The binder covered a surface of the halobacterial RNase P subunit RPR2 where β-strands lie beside a helix and its adjoining loop. This patch offered exposed backbone, several tryptophans and charged side chains of both signs.

Target sequence: MVRHDTATCPDCDSLLWFGTKSEGNGWAVYYECTACGFERRAGRIAMADVDDRDAVWERAEGMGEQF

Starting binder, a 126-residue nanobody: EVQLVESGGGLVQPGGSLRLSCAASGRTSFLLLMAWFRQAPGQEREFVAGILLPSGSTLYADSVRGRFTNSRDNSKNTLYLQMNSLRAEDTAVYYCAAALDYIPSKYFRPEKYDYWGQGTLVTVSS

Structure prediction before any mutation:
């Protein structure tokens, strides 16, 4: 599992933080740099694939490996 | 549907303490963020303190850092705000809020919260 504190912003090398936004029957996951405004869609989590907030969080955090 | 019920407000002298509670019920399993906001007369609602439910990480407005502590009970369905060293400028209606989403750059914005309590009045007066 990749922790979000290993994902760094390509523009300023600060840590990226993930967020979620409701999208249909699930969530879009975004990684953003609060220092410089960088933001990239990392993926989507379907509600049917997760049981609770902990599963949502774990999936979203894992998407940080792509940065 | 989620219901939030605040309690614990009242009248207190400067330098005093209060503990606010927010009980959450209903479909709470996907809530990601719970927070306290406050609104003084003639002012906009402002973020006070929040907690990310999966990690337990806490967030504070600069004006309350070091004086207020967010916490939750073992069930994670009740949010507490311990307010110490209260000042007259802390006088406001305090609202509990909850969100299904978390946006790191916008968590302090009231429009990002899906559910709201009725508010509890805190008055700090000598």
């Amino acid at each position: 599992m990749v922790r979000h504190d290993t994902a760094t912003c390509p523009d300023c090398d600060s840590l990226l933080w993930f967020g979620t936004k409701s999208e249909g029957n699930g969530w879009a996951v975004y990684y953003e740099c609060t220092a410089c405004g960088f933001e990239r869609r990392a993926g989507r989590i379907a509600m049917a694939d997760v049981d609770d907030r902990d599963a949502v969080w774990e999936r979203a955090e894992g998407m940080g490996e792509q940065f | 549907e989620v219901q939030l019920v605040e309690s614990g407000g009242g009248l207190v002298q400067p330098g005093g303490s209060l503990r606010l509670s927010c009980a959450a019920s209903g479909r709470t399993s996907f809530l990601l963020l719970m927070a306290w906001f406050r609104q003084a007369p003639g002012q906009e609602r402002e973020f006070v303190a929040g907690i990310l439910l999966p990690s337990g990480s806490t967030l504070y407005a600069d004006s309350v850092r070091g004086r207020f502590t967010n916490s939750r009970d073992n069930s994670k369905n009740t949010l507490y705000l311990q307010m110490n060293s209260l000042r007259a400028e802390d006088t406001a209606v305090y609202y509990c809020a909850a969100a299904l989403d978390y946006i790191p750059s916008k968590y302090f914005r009231p429009e990002k919260y899906d559910y709201w309590g009725q508010g509890t009045l805190v008055t700090v007066s000598s």

All structures and outcomes were computed rather than measured, so every effect on binding is a prediction. Numbering runs sequentially along each chain and follows no antibody scheme.

At the start, the binder's CDR1 and CDR2 gathered around target Arg53 and Trp57, while CDR3 ran along the strand from Trp17 to Ser22. Each mutant was made from, and compared with, the best design so far, called the reference.

## Leu100Ile and Ile103Glu

Carrying Leu100Ile and Ile103Glu in CDR3, the binder formed a stronger predicted interaction than the starting design. Leu100 had only grazed target Thr20 and Trp27, whereas Ile100 hydrogen-bonded to Trp27 through its backbone. Glu103 still lay against target Lys21 and added a salt bridge to it. Pairing the charges plausibly helped, though neither mutation was tested alone. Both were carried forward.

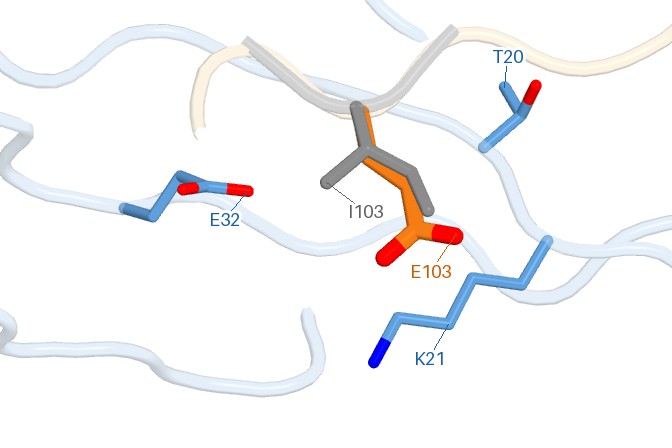
Ile103Glu near target Thr20, Lys21 and Glu32, with the old side chain gray, the new one orange and target residues blue. Throughout, dashed lines are the polar contacts of just the one model drawn; some don't hold up in repeat predictions, and the text doesn't count them.

## Tyr102Leu

With Tyr102Leu in CDR3, modelled association was strongly disfavored relative to the reference. Tyrosine had rested against target Trp57 and made backbone hydrogen bonds to Thr20. Leucine retained the Trp57 contact and reached target Met1, but kept only the backbone-to-backbone bond with Thr20. A branched side chain may seat this segment less well than a flat ring.

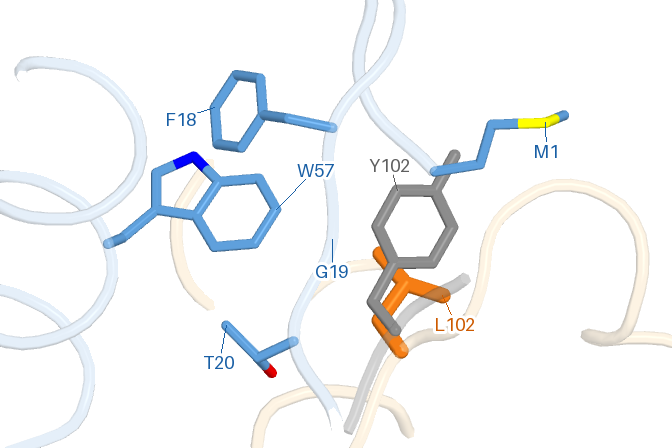
Tyr102Leu beside target Met1, Thr20 and Trp57.

## Asp101Asn

Asp101Asn in CDR3 was predicted to help binding. Aspartate had lain along target Thr20, Lys21 and Ser22 but hydrogen-bonded only to Ser22. Asparagine bonded to Thr20, Ser22 and the backbone of Lys21. Its amide can donate as well as accept hydrogen bonds, which probably suited this polar strand. This mutant became the reference.

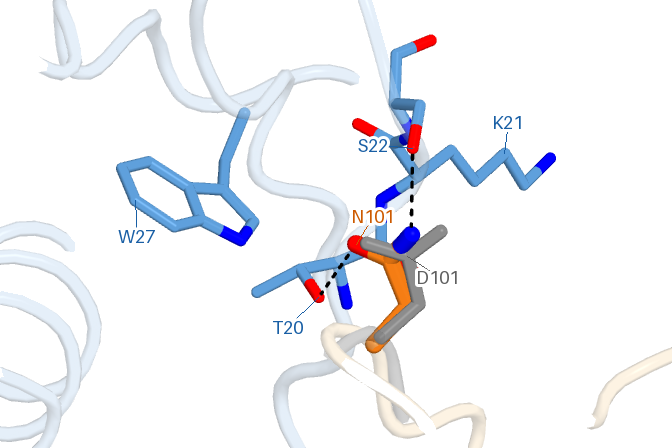
Asp101Asn with target Thr20, Lys21, Ser22 and Trp27.

## Ile100Ser and Pro104His

The mutant with Ile100Ser and Pro104His was computed to bind far worse. Ser100 preserved the backbone bond to target Trp27. Pro104 had fitted against target Trp17, Phe18, Gly19 and Glu32, while histidine packed against Trp17 alone and made a backbone bond to Glu32. Binder Asn101 lost its bonds to Thr20 and Lys21, although CDR2 gained contacts at the target's N-terminus. Losing the rigid proline may have unsettled CDR3, but the serine could also have contributed.

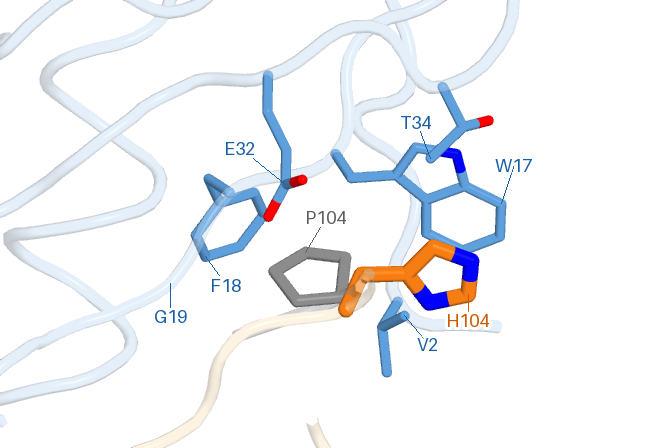
Pro104His near target Trp17, Phe18, Gly19 and Glu32.

## Tyr102Gly

Tyr102Gly severely undermined the predicted interaction. The binder could not be placed reliably, so its new contacts were unknown. Glycine removed the ring that had met target Trp57 and probably loosened the backbone that had paired with Thr20.

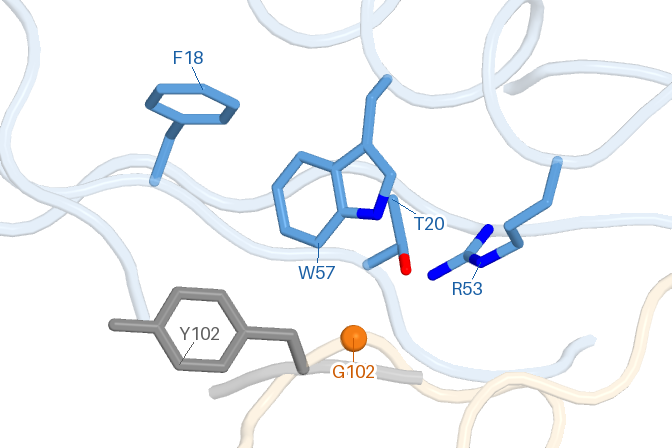
Tyr102Gly with target Phe18, Thr20, Arg53 and Trp57.

## Tyr102Phe and Pro104Leu

Carrying Tyr102Phe and Pro104Leu, the binder formed a weaker modelled interaction than the reference. Phe102 kept the backbone bonds to target Thr20 but no longer touched Trp57. Leu104 met target Trp17 and Glu32 while losing Phe18 and Gly19, and binder Ser105 lost its side-chain bond to Glu32. New contacts with target Met1 and Val2 apparently did not compensate. Either mutation could have caused the decline.

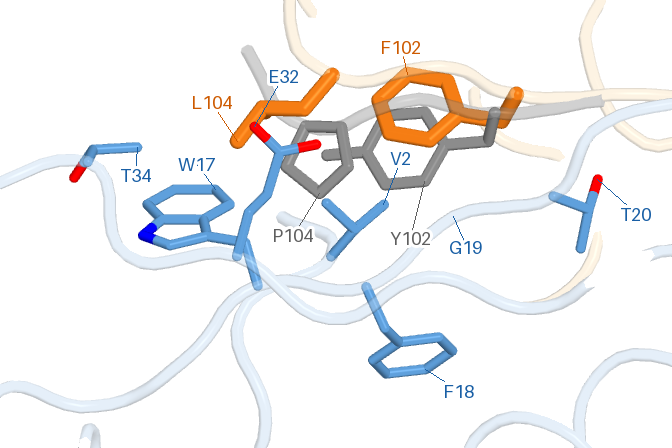
Tyr102Phe and Pro104Leu beside target Trp17, Phe18, Gly19, Thr20 and Glu32.

## Pro54Lys

For the binder carrying Pro54Lys in CDR2, predicted association was heavily disfavored. Proline had nestled against target Arg53 and Trp57, and the mutant gave no dependable model of the complex. Lysine would free the loop's backbone and bring a positive charge near Arg53, both plausible costs.

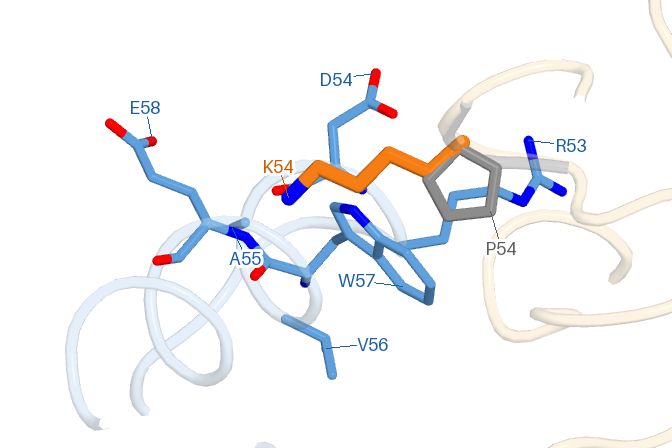
Pro54Lys laid onto the reference pose, near target Arg53, Asp54 and Trp57.

## Phe30Leu and Pro104Thr

Together, Phe30Leu and Pro104Thr were predicted to hinder binding greatly. In CDR1, Phe30 had sat among target Trp27, Met47, Val50, Asp51, Asp52 and Val56, while Pro104 had covered the strand around target Phe18. No trustworthy arrangement emerged for the mutant. Two separate packing sites may have been weakened at once, in unknown shares.

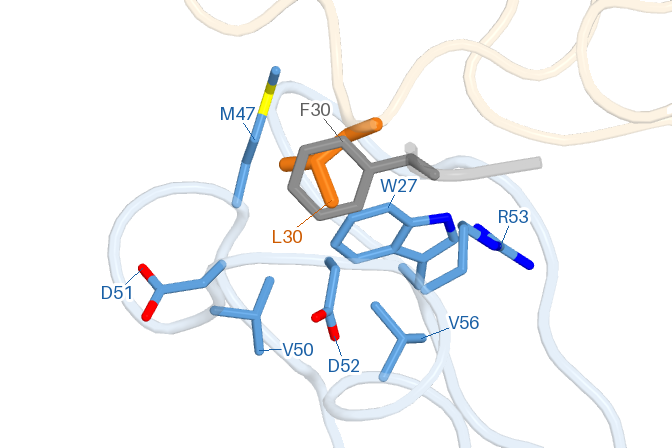
Phe30Leu among target Trp27, Met47, Val50 and Val56.

## Ser29Gly

The Ser29Gly mutant was expected to bind much worse. In CDR1, Ser29 had formed a backbone-to-backbone hydrogen bond with target Arg53, which glycine scarcely reached. Binder Asn101 also lost its bond to the backbone of target Lys21. Glycine has the same backbone bonding groups as serine, so its greater flexibility was a likely cause.

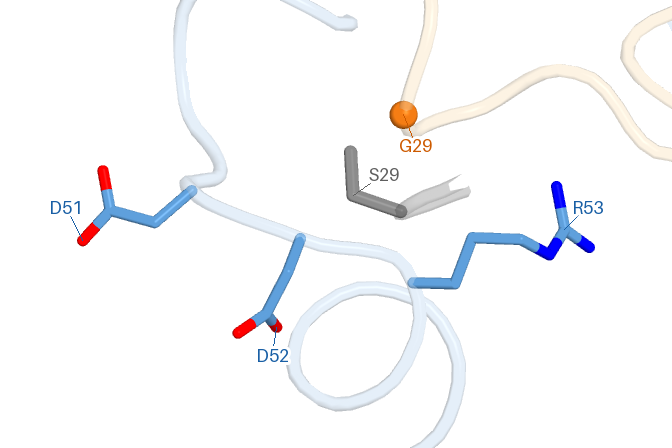
Ser29Gly beside target Asp51, Asp52 and Arg53.

## Pro54Leu

With Pro54Leu, the computed interaction was badly undermined. Proline's fit against target Arg53 and Trp57 gave way to a complex too uncertain to interpret. Since uncharged leucine fared poorly too, the earlier lysine result probably reflected the loss of proline's compact, constrained ring more than charge.

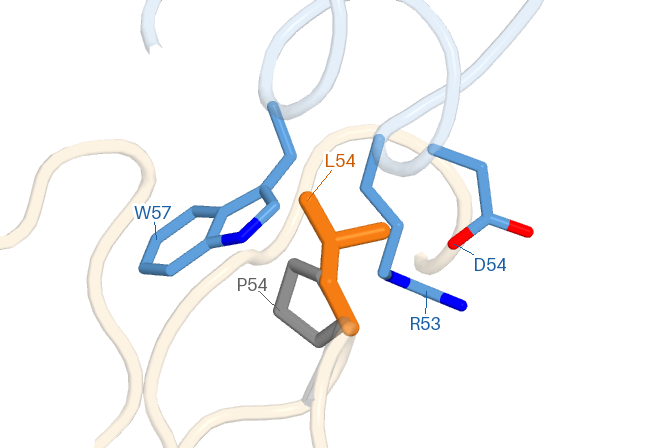
Pro54Leu laid onto the reference pose, with target Arg53, Asp54 and Trp57.

## Leu53Glu

Carrying Leu53Glu in CDR2, the binder formed a far weaker predicted interaction. Leucine had leaned on target Arg53, but glutamate found no stable partner despite its complementary charge. The binder shifted, and its Thr28, Ser29 and Leu31 all lost their backbone bonds to Arg53, while its Arg27 reached target Met47 and Val50. Leucine's nonpolar packing may have helped hold the arginine where CDR1 could engage it.

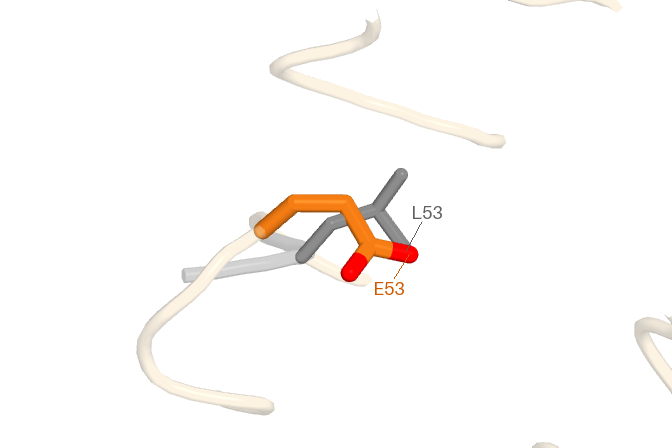
Leu53Glu, with the reference binder laid onto the new pose.

## Phe30Leu and Asn101Ser

With Phe30Leu and Asn101Ser, modelled association was strongly disfavored. Leu30 still touched target Trp27, Met47 and Asp52 but lost Val50, Asp51 and Val56. Ser101 bonded to target Ser22 and gave up the bonds to Thr20 and Lys21. Both smaller side chains seemed to cover their sites less fully, though their effects could not be separated.

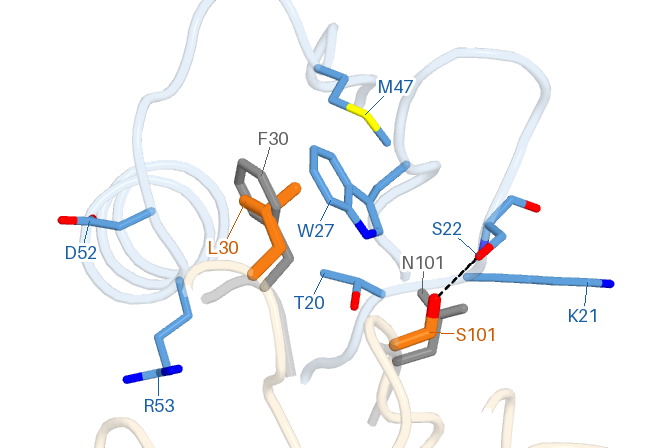
Phe30Leu and Asn101Ser with target Thr20, Lys21, Ser22, Trp27, Met47 and Asp52.

## Tyr102Asn

Tyr102Asn was computed to hinder binding severely. Asparagine kept the backbone bonds to target Thr20 and added a bond to the backbone of Met1. However, it lost Trp57, and binder Ser105 lost its side-chain bond to target Glu32. Backbone pairing alone thus appeared insufficient without a large ring at this position.

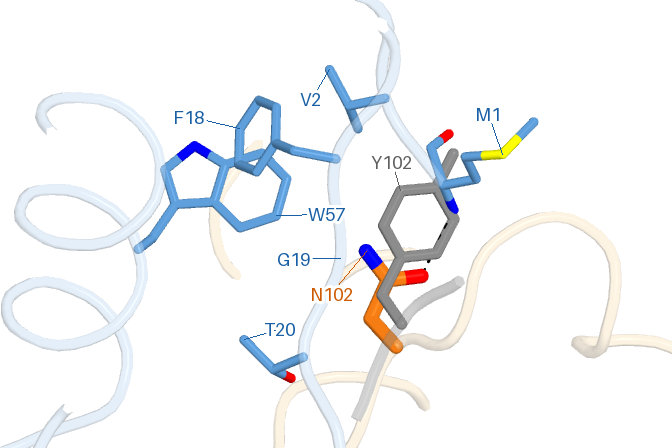
Tyr102Asn near target Met1, Thr20 and Trp57.

## Ser29Asp

The Ser29Asp mutant was predicted to bind worse. The backbone bond to target Arg53 survived, and binder Leu52 gained a contact with target Val2, so the contacts did not explain the decline. Repulsion from nearby target Asp51 and Asp52 was one possibility.

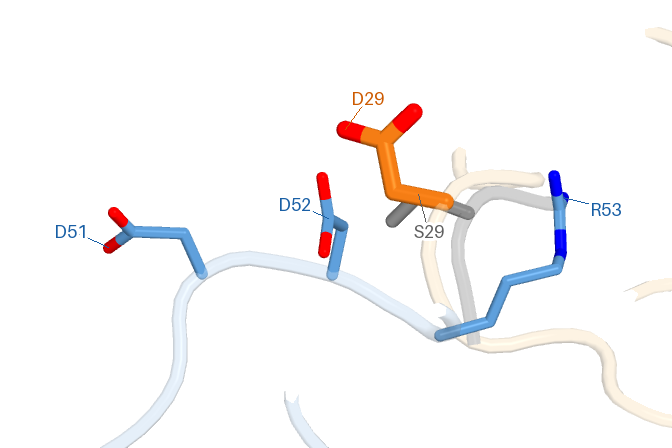
Ser29Asp beside target Asp51, Asp52 and Arg53.

## Asn101Asp and Phe108Lys

Asn101Asp and Phe108Lys together greatly undermined the modelled interaction. Asp101 returned to hydrogen-bonding only with target Ser22, reversing the earlier gain. Position 108 in CDR3 made no lasting target contact as either residue. Lysine might have disturbed the loop's own packing, but the interface contacts could not show this.

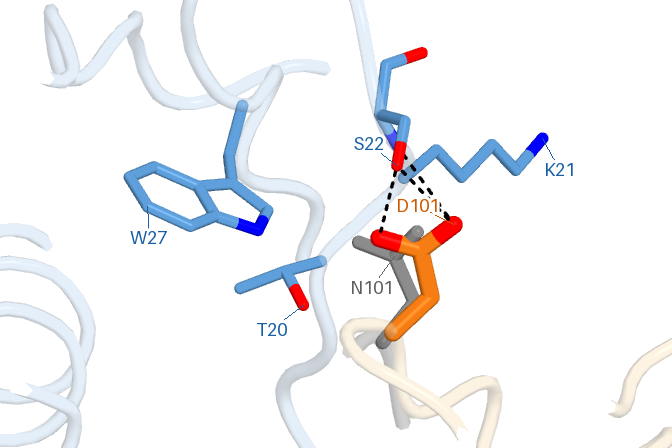
Asn101Asp with target Thr20, Lys21, Ser22 and Trp27.

## Thr28Arg

Carrying Thr28Arg in CDR1, the binder formed a much weaker predicted interaction than the reference. The Thr28 backbone had bonded to target Arg53, and the mutant could not be positioned with confidence. A long, positive side chain may have repelled that arginine or distorted the loop.

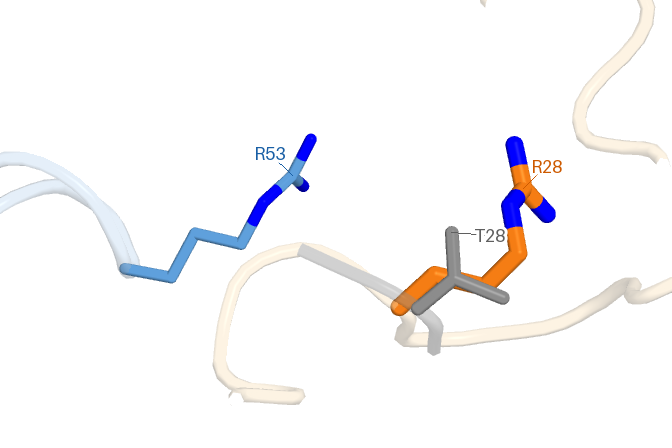
Thr28Arg near target Arg53.

## The best design and what the predictions favored

The best design carried Leu100Ile, Asp101Asn and Ile103Glu. It was predicted to bind far better than the start, with moderate confidence in its modelled interface.

Final sequence: EVQLVESGGGLVQPGGSLRLSCAASGRTSFLLLMAWFRQAPGQEREFVAGILLPSGSTLYADSVRGRFTNSRDNSKNTLYLQMNSLRAEDTAVYYCAAAINYEPSKYFRPEKYDYWGQGTLVTVSS

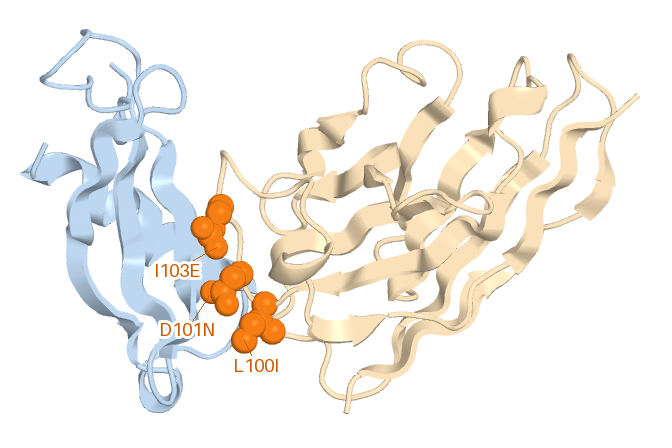
The final complex, with the target pale blue, the binder pale orange and the side chains that differ from the start as orange spheres.

Along the target strand, the predictions favored polar partners in CDR3: an amide at 101 for target Thr20 through Ser22, and glutamate at 103 for Lys21, introduced together with isoleucine at 100. Tyrosine was preferred at 102 over small or aliphatic replacements. Binder Pro104 and Phe30 supplied broad packing and appeared worth keeping, although each was changed only alongside another mutation.

Around target Arg53 and Trp57, the models favored nonpolar Leu53 and rigid Pro54 in CDR2, with Thr28 and Ser29 presenting the CDR1 backbone to the arginine. They argued against glycine at 29 or 102, against replacing Pro54, and against every charged residue tried around Arg53, even those of opposite charge.